Q: The target is a DUF433 domain-containing protein: MIIKTEQVKLVLYNTALTGYFLEKSGIGISRQAISQLRNKGEENFEKLPLETVMKVQKWIDEGNYKFSYDYENIIANLEDDIEDGNVSDKIYVLRDAFDERLGFAPILGYYVSLDDVAEGDTVQEMSVEIALREMKTFNEIF

The starting minibinder is: SNSSEREKIIEELLQQVFDSFEELFQIFKKLDEAIKTGESKEEVEELDSQKEITKAKIVSLLQELAKQ

Modelled complex:
Amino acid sequence: MIIKTEQVKLVLYNTALTGYFLEKSGIGISRQAISQLRNKGEENFEKLPLETVMKVQKWIDEGNYKFSYDYENIIANLEDDIEDGNVSDKIYVLRDAFDERLGFAPILGYYVSLDDVAEGDTVQEMSVEIALREMKTFNEIF
Amino acid sequence: SNSSEREKIIEELLQQVFDSFEELFQIFKKLDEAIKTGESKEEVEELDSQKEITKAKIVSLLQELAKQ
């Protein structure tokens, strides 16, 4: 098992995932325990028992939750590319598989040129404006 | 009994979240098509209005889920 700390934090501290939902979905942590750790705050994450963190990671690895990606870094990189003159009005967006539970296909990243696209990746050509607006709107929701 | 009722409420809220995110995703797809095809400002403004309404609906649904 590889523990991906940021994924575990997203599950534990994402208020859209209620303690009741997590308990009923078999995460192995009671909703009372989830409420208590959320009340203590994310700054206390490093104090959590390893067993608790492993339960969350196992639940994620079993496919019970797919993350919305952290768009803040992608937005910042794209805004820098615009400011530096590396992109004009179009980019090539790489998306993850459609999330059947949440109802959208999250953005994983972008390329400024088709020549940079890794072999085997399928990209969507998008206007820069719309790509930024999608990512910012989703960040405001989460 | 209360556990069963809460579970049903959560399922209904999750379905509404799914439907609303799917709608939002479709709005952004339409916005991108509109930019690419040079659609009128009025069409883009209508899609923007729909986007704001759907965004607010999702935020409200997520807040309601957090209360469960």

A: Every gain, loss or lack of change described here, like every structure, is computed rather than measured.

Q: The first mutant has F to L at position 21, E to D at position 22 and L to M at position 62. Binder F21 packs against target L102, F104, F138, I141 and F142, binder E22 shares a backbone hydrogen bond with target G103, and binder L62 meets target A16. Does binding go down?

A: Yes, it is predicted to go down, so the start remains the incumbent, the design that each new mutant builds on. No reliable pose emerges, and the three effects cannot be separated.

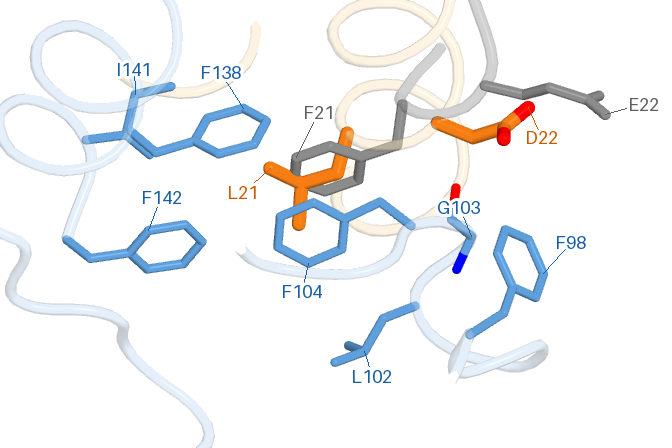
F to L at position 21 and E to D at position 22, with old side chains gray, new ones orange and target residues, including L102, G103 and F138, blue. In every panel, a dashed line is a polar contact in that particular model; some don't hold up in repeat predictions, and the text doesn't count them.

Q: Binder F28, in the first helix, lies against target R133, E134, T137 and F138. Could F to K at position 28 weaken the interaction?

A: Yes, the predicted weakening is large. The mutant's placement is uncertain, but a flexible, charged lysine probably cannot replace a flat ring covering this target helix.

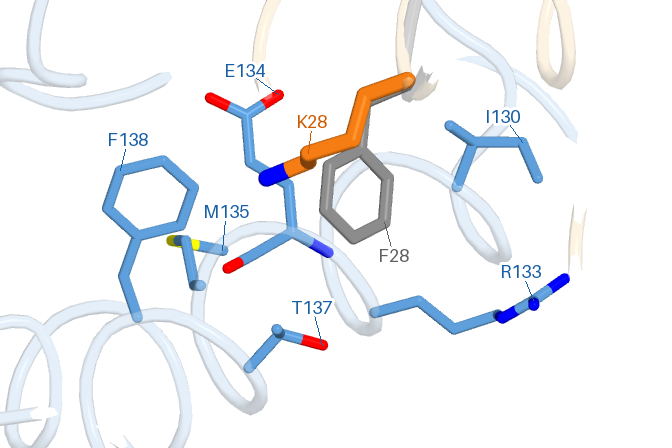
F to K at position 28, overlaid on the incumbent's pose beside target R133, E134, T137 and F138.

Q: Next come F to L at position 28, D to E at position 32 and K to L at position 55. Binder D32 touches target M126 and I130 and hydrogen-bonds to the S127 backbone. Binder K55 touches target T137 and I141 and forms a salt bridge with E140. Beneficial, detrimental or neutral?

A: Strongly detrimental, by prediction, with no dependable pose. Losing the ring, lengthening the acid and removing the salt bridge could each contribute.

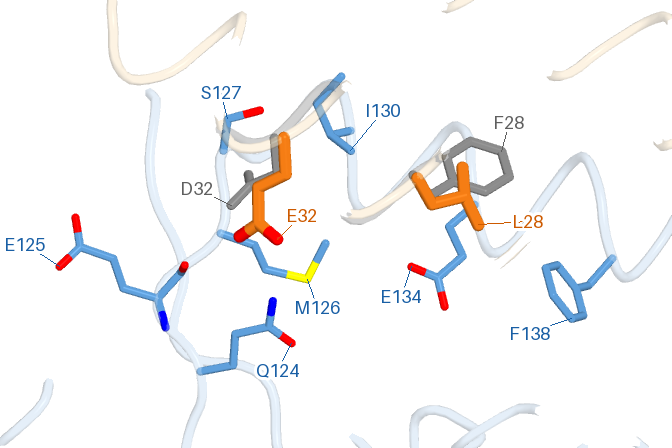
F to L at position 28 and D to E at position 32, overlaid on the incumbent's pose near target S127, I130 and F138.

Q: F to D at position 21 and F to A at position 28 remove two rings that contact target F138. How does this mutant compare with the incumbent?

A: It is expected to bind far worse. Its contacts are unresolved, but alanine covers little surface, and aspartate may be costly to bury among hydrophobic residues.

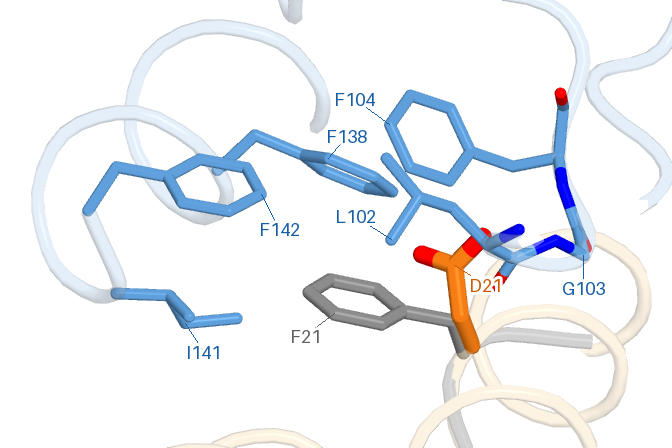
F to D at position 21, overlaid on the incumbent's pose among target L102, F104, F138 and F142.

Q: Binder L31 rests on target I130. Is the binder improved by L to I at position 31?

A: It appears not; predicted binding worsens. No trustworthy pose shows why, though isoleucine branches nearer the backbone and may suit this helical site less well.

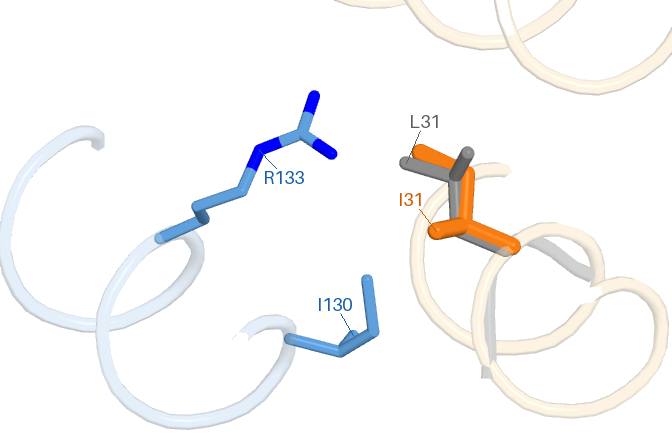
L to I at position 31, overlaid on the incumbent's pose by target I130 and R133.

Q: Binder V17 only grazes target L102. Is binding lost with V to F at position 17?

A: Yes, computed binding declines. The ring may be too bulky for the space, although its placement is unsettled.

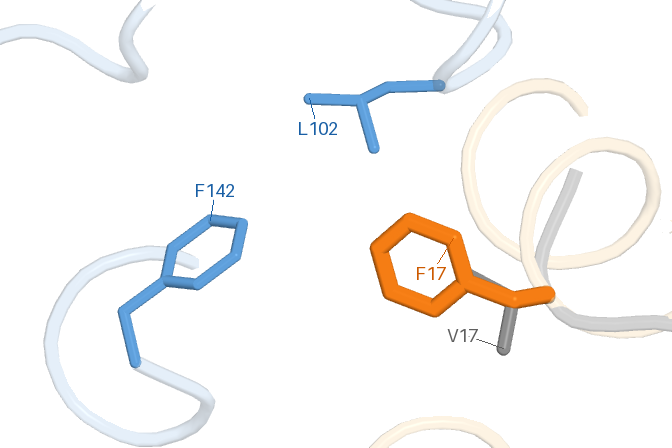
V to F at position 17, overlaid on the incumbent's pose near target L102 and F142.

Q: Binder F18 lies on the target loop at F98, E100, L102 and G103. Does binding drop with F to Y at position 18 plus F to L at position 21?

A: Yes, a drop is predicted. With no clear pose, the cause could be the added hydroxyl, the smaller side chain at 21, or both.

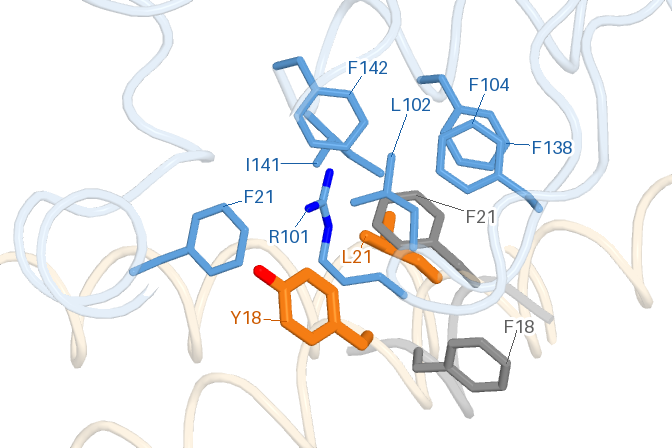
F to L at position 21 and F to Y at position 18, with target R101, L102, F104 and F138.

Q: Binder F25 contacts target R95, F104 and A105. Could F to G at position 25, with F to L at position 28, weaken the interaction?

A: Yes, it is expected to weaken greatly. The arrangement is uncertain, and two neighbouring rings disappear together, so neither can be singled out.

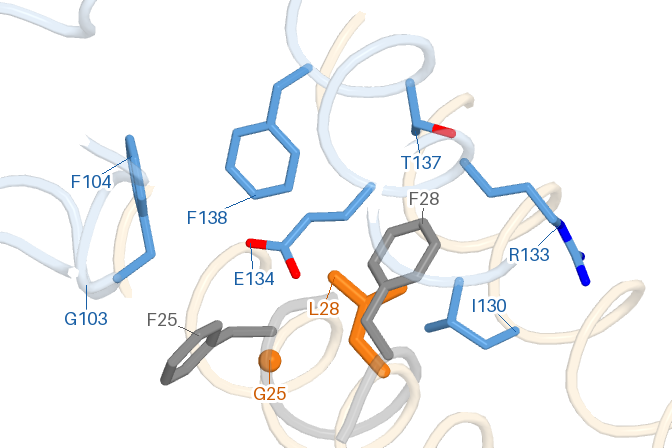
F to L at position 28 and F to G at position 25, overlaid on the incumbent's pose by target F104, E134 and F138.

Q: Binder L24 sits against target F138. Which label fits L to F at position 24: beneficial, detrimental or neutral?

A: Detrimental, according to the prediction. The new contacts are unclear, but a ring may crowd a spot that leucine already fills.

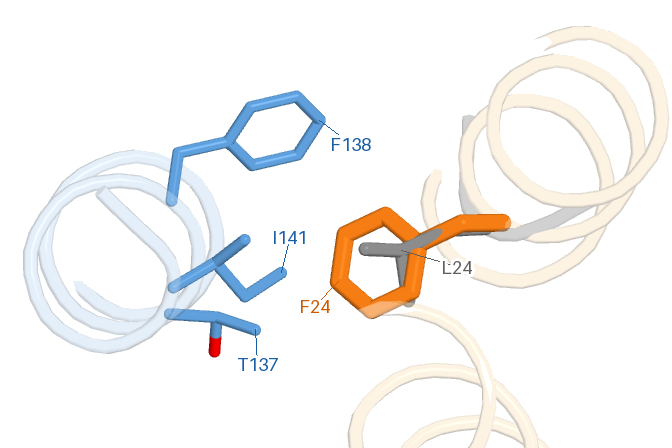
L to F at position 24, overlaid on the incumbent's pose beside target T137, F138 and I141.

Q: Now L to F at position 24 comes with F to L at position 18, which takes the ring off the target loop. How does that compare with the incumbent?

A: Modelled binding is far worse, with no reliable pose. The setback exceeds that of the substitution at 24 alone, suggesting that the broad ring of binder F18 matters.

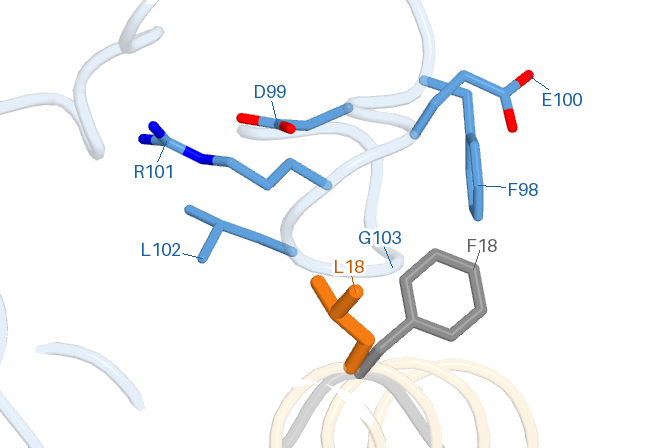
F to L at position 18, overlaid on the incumbent's pose against target F98, E100, L102 and G103.

Q: Binder E22 bonds to target G103 through its backbone, and binder K51, in the second helix, sits near the like charge of target R133. Do E to L at position 22 and K to I at position 51 improve the binder?

A: It appears so; predicted binding improves, and this mutant becomes the incumbent. Binder L22 keeps the backbone bond and adds packing against target F98 and G103, while binder I51 brushes target R133 and T137. Binder F25 also reaches target F98, though binder K55 and V59 lose their packing on target T137 and I141, respectively. Extra hydrophobic contact, relief of charge repulsion, or both may explain the gain.

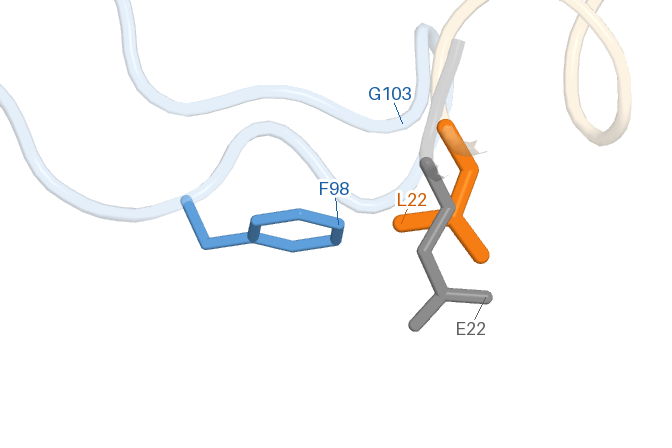
E to L at position 22, with target F98 and G103.

Q: In this incumbent, binder E7 lightly touches target Y20, and binder F28 still covers the target helix around E134. Is binding lost with E to Y at position 7 and F to K at position 28?

A: Yes, predicted binding falls steeply, and the pose is unresolved. Lysine at 28 is already damaging alone, so it probably accounts for much of this.

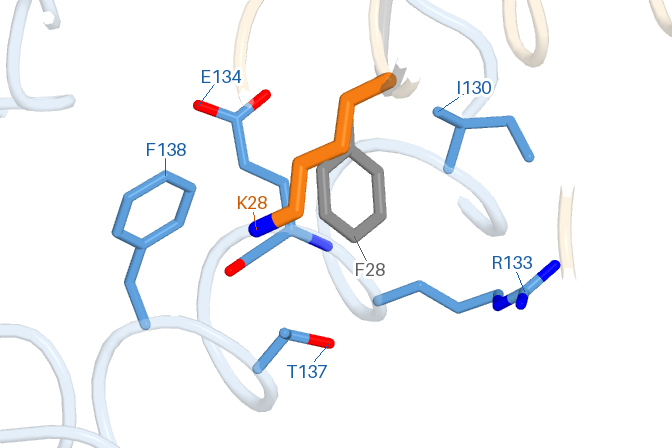
F to K at position 28, overlaid on the incumbent's pose near target R133, E134 and F138.

Q: Binder I10 leans on target Y20, and binder K55 pairs with target E140 while touching I141. Does binding go down with I to A at position 10 and K to L at position 55?

A: Yes, it is computed to go down sharply. No firm pose is available, but reduced packing and the missing salt bridge are both plausible causes.

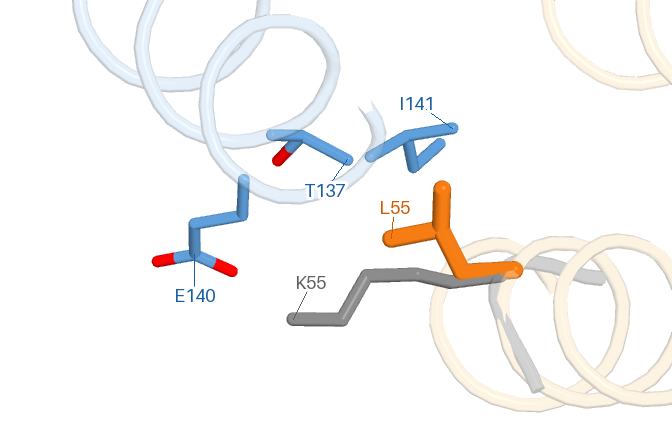
K to L at position 55, overlaid on the incumbent's pose by target T137, E140 and I141.

Q: Could F to D at position 28, replacing the ring beside target R133 and E134, weaken the interaction?

A: Yes, severe weakening is expected, with no settled pose. Since either charge fares badly here, the site probably needs a broad nonpolar surface despite its charged neighbours.

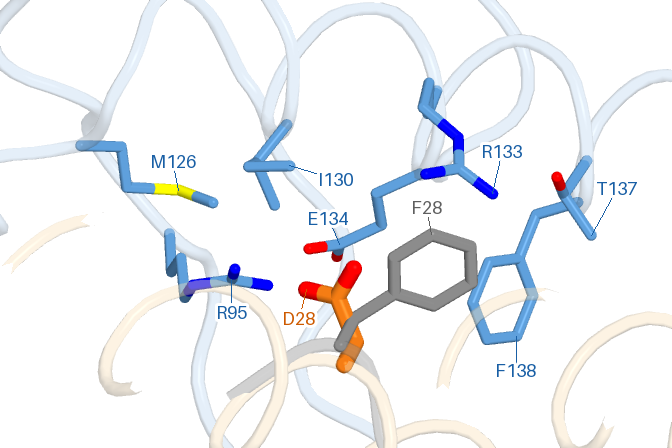
F to D at position 28, overlaid on the incumbent's pose among target R133, E134, T137 and F138.

Q: Binder I58 packs against target I141. Is I to Q at position 58 beneficial, detrimental or neutral?

A: Highly detrimental in the prediction. The geometry is uncertain, but a polar amide is likely a poor partner for the target's isoleucine.

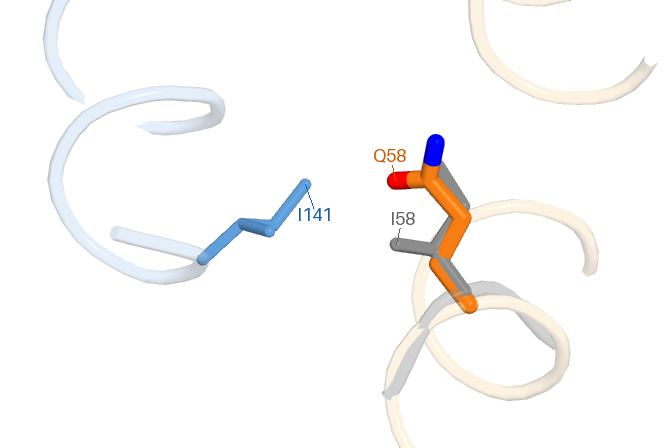
I to Q at position 58, overlaid on the incumbent's pose beside target I141.

Q: Binder S3 has no lasting target contact, while binder D32 engages target M126, S127 and I130. After S to D at position 3 and D to Q at position 32, how does the binder compare?

A: It is predicted to bind worse than the incumbent. Binder D3 still makes no lasting contact, and binder Q32 keeps target M126 and the S127 bond but loses I130. Binder K36 loses its hydrogen bond to the target E125 backbone, while binder F21 gains contact with target F67. The losses around position 32 seem the likelier cause, though that substitution is not isolated.

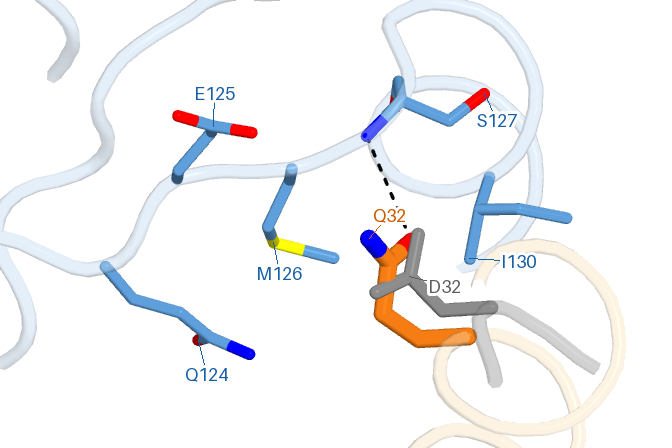
D to Q at position 32, with target E125, M126, S127 and I130.

Q: Binder F25 now touches target R95, F98, F104 and A105. Is the binder improved by F to G at position 25 alone?

A: It appears so; computed binding improves, making this the incumbent. Glycine has no persistent target contact. Binder F21 gains packing on target L102, binder K55 regains target T137, and binder D32 adds a hydrogen bond to target S127. Meanwhile, binder F18, F28 and D32 lose packing on target R101, F138 and M126, respectively. These shifts do not clearly explain the gain, but it hints that leucine at 28 drives the loss in the earlier pairing with this glycine.

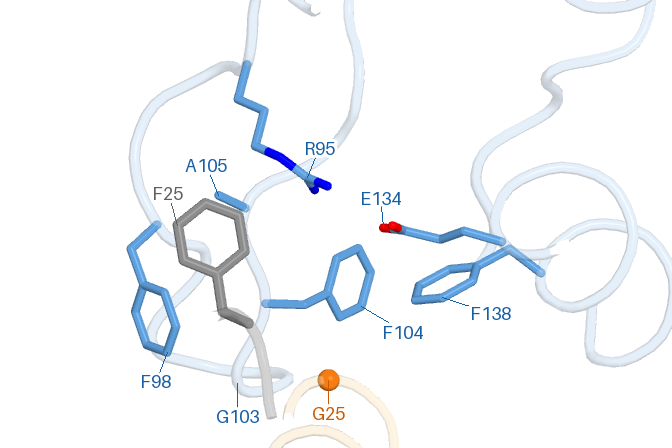
F to G at position 25, with target R95, F98, F104 and A105.

Q: Binder F21 sits among target L102, G103, F104, F138, I141 and F142, while binder G25 and the binder's loop residue E39 lack stable contacts. Is binding lost with F to S at position 21, G to F at position 25 and E to G at position 39?

A: No, a gain is predicted, and all three substitutions are kept. Binder S21 hydrogen-bonds to the target L102 backbone, binder F25 again covers target R95, F104 and A105, and binder G39 makes no stable contact. Binder V17, F28 and D32 gain packing on target F142, F138 and M126, respectively. The added bond to target S127 disappears, as does a contact between binder V59 and target I141. A small polar residue at 21 may accommodate the ring at 25 better, but no substitution can be credited alone.

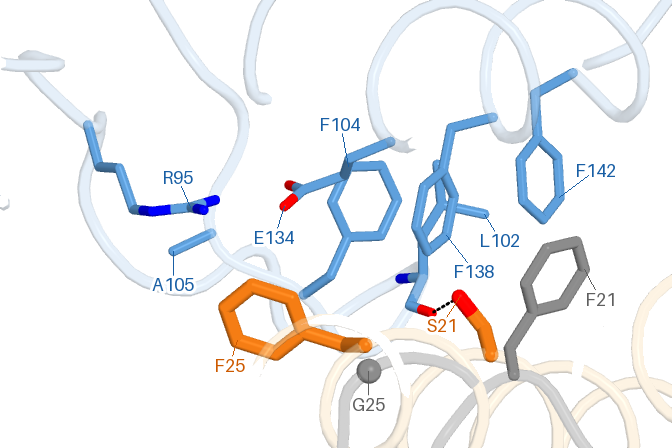
F to S at position 21 and G to F at position 25, with target R95, L102, F104 and A105.

Q: Which design ranks best overall?

A: This last incumbent, predicted to bind far better than the start, and with a confidently modelled interface: SNSSEREKIIEELLQQVFDSSLELFQIFKKLDEAIKTGGSKEEVEELDSQIEITKAKIVSLLQELAKQ

It carries F to S at position 21, E to L at position 22, E to G at position 39 and K to I at position 51.

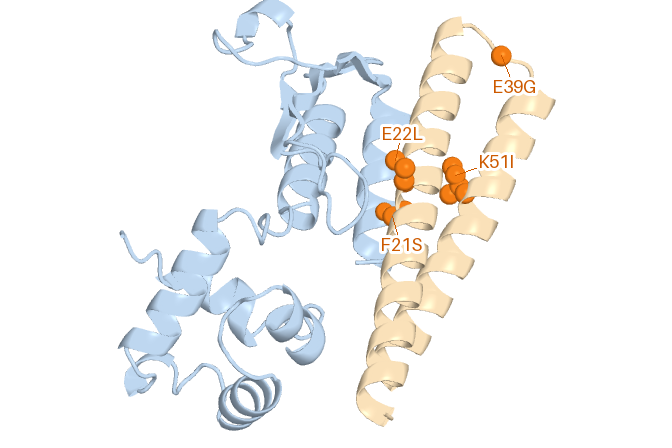
The final complex, with the target pale blue, the binder pale orange and side chains that differ from the start as orange spheres.

Q: What does this target want from a binder?

A: The predictions favor a hydrophobic face against the target helix from I130 to I141. Single substitutions support phenylalanine at binder position 28, isoleucine at 58 and leucines at 24 and 31.

Combined substitutions suggest, less directly, binder F18 and L22 against the target loop around F98, binder I10 on target Y20, and an uncharged residue at 51 near target R133. They also favor polar links from binder D32 and S21 to the target backbone, and from binder K55 to target E140. Positions 21 and 25 seem adaptable, doing best with a ring at one and a small residue at the other.

The predictions argue against charge at binder position 28, a polar amide at 58, bulky rings at 17 or 24, and isoleucine at 31.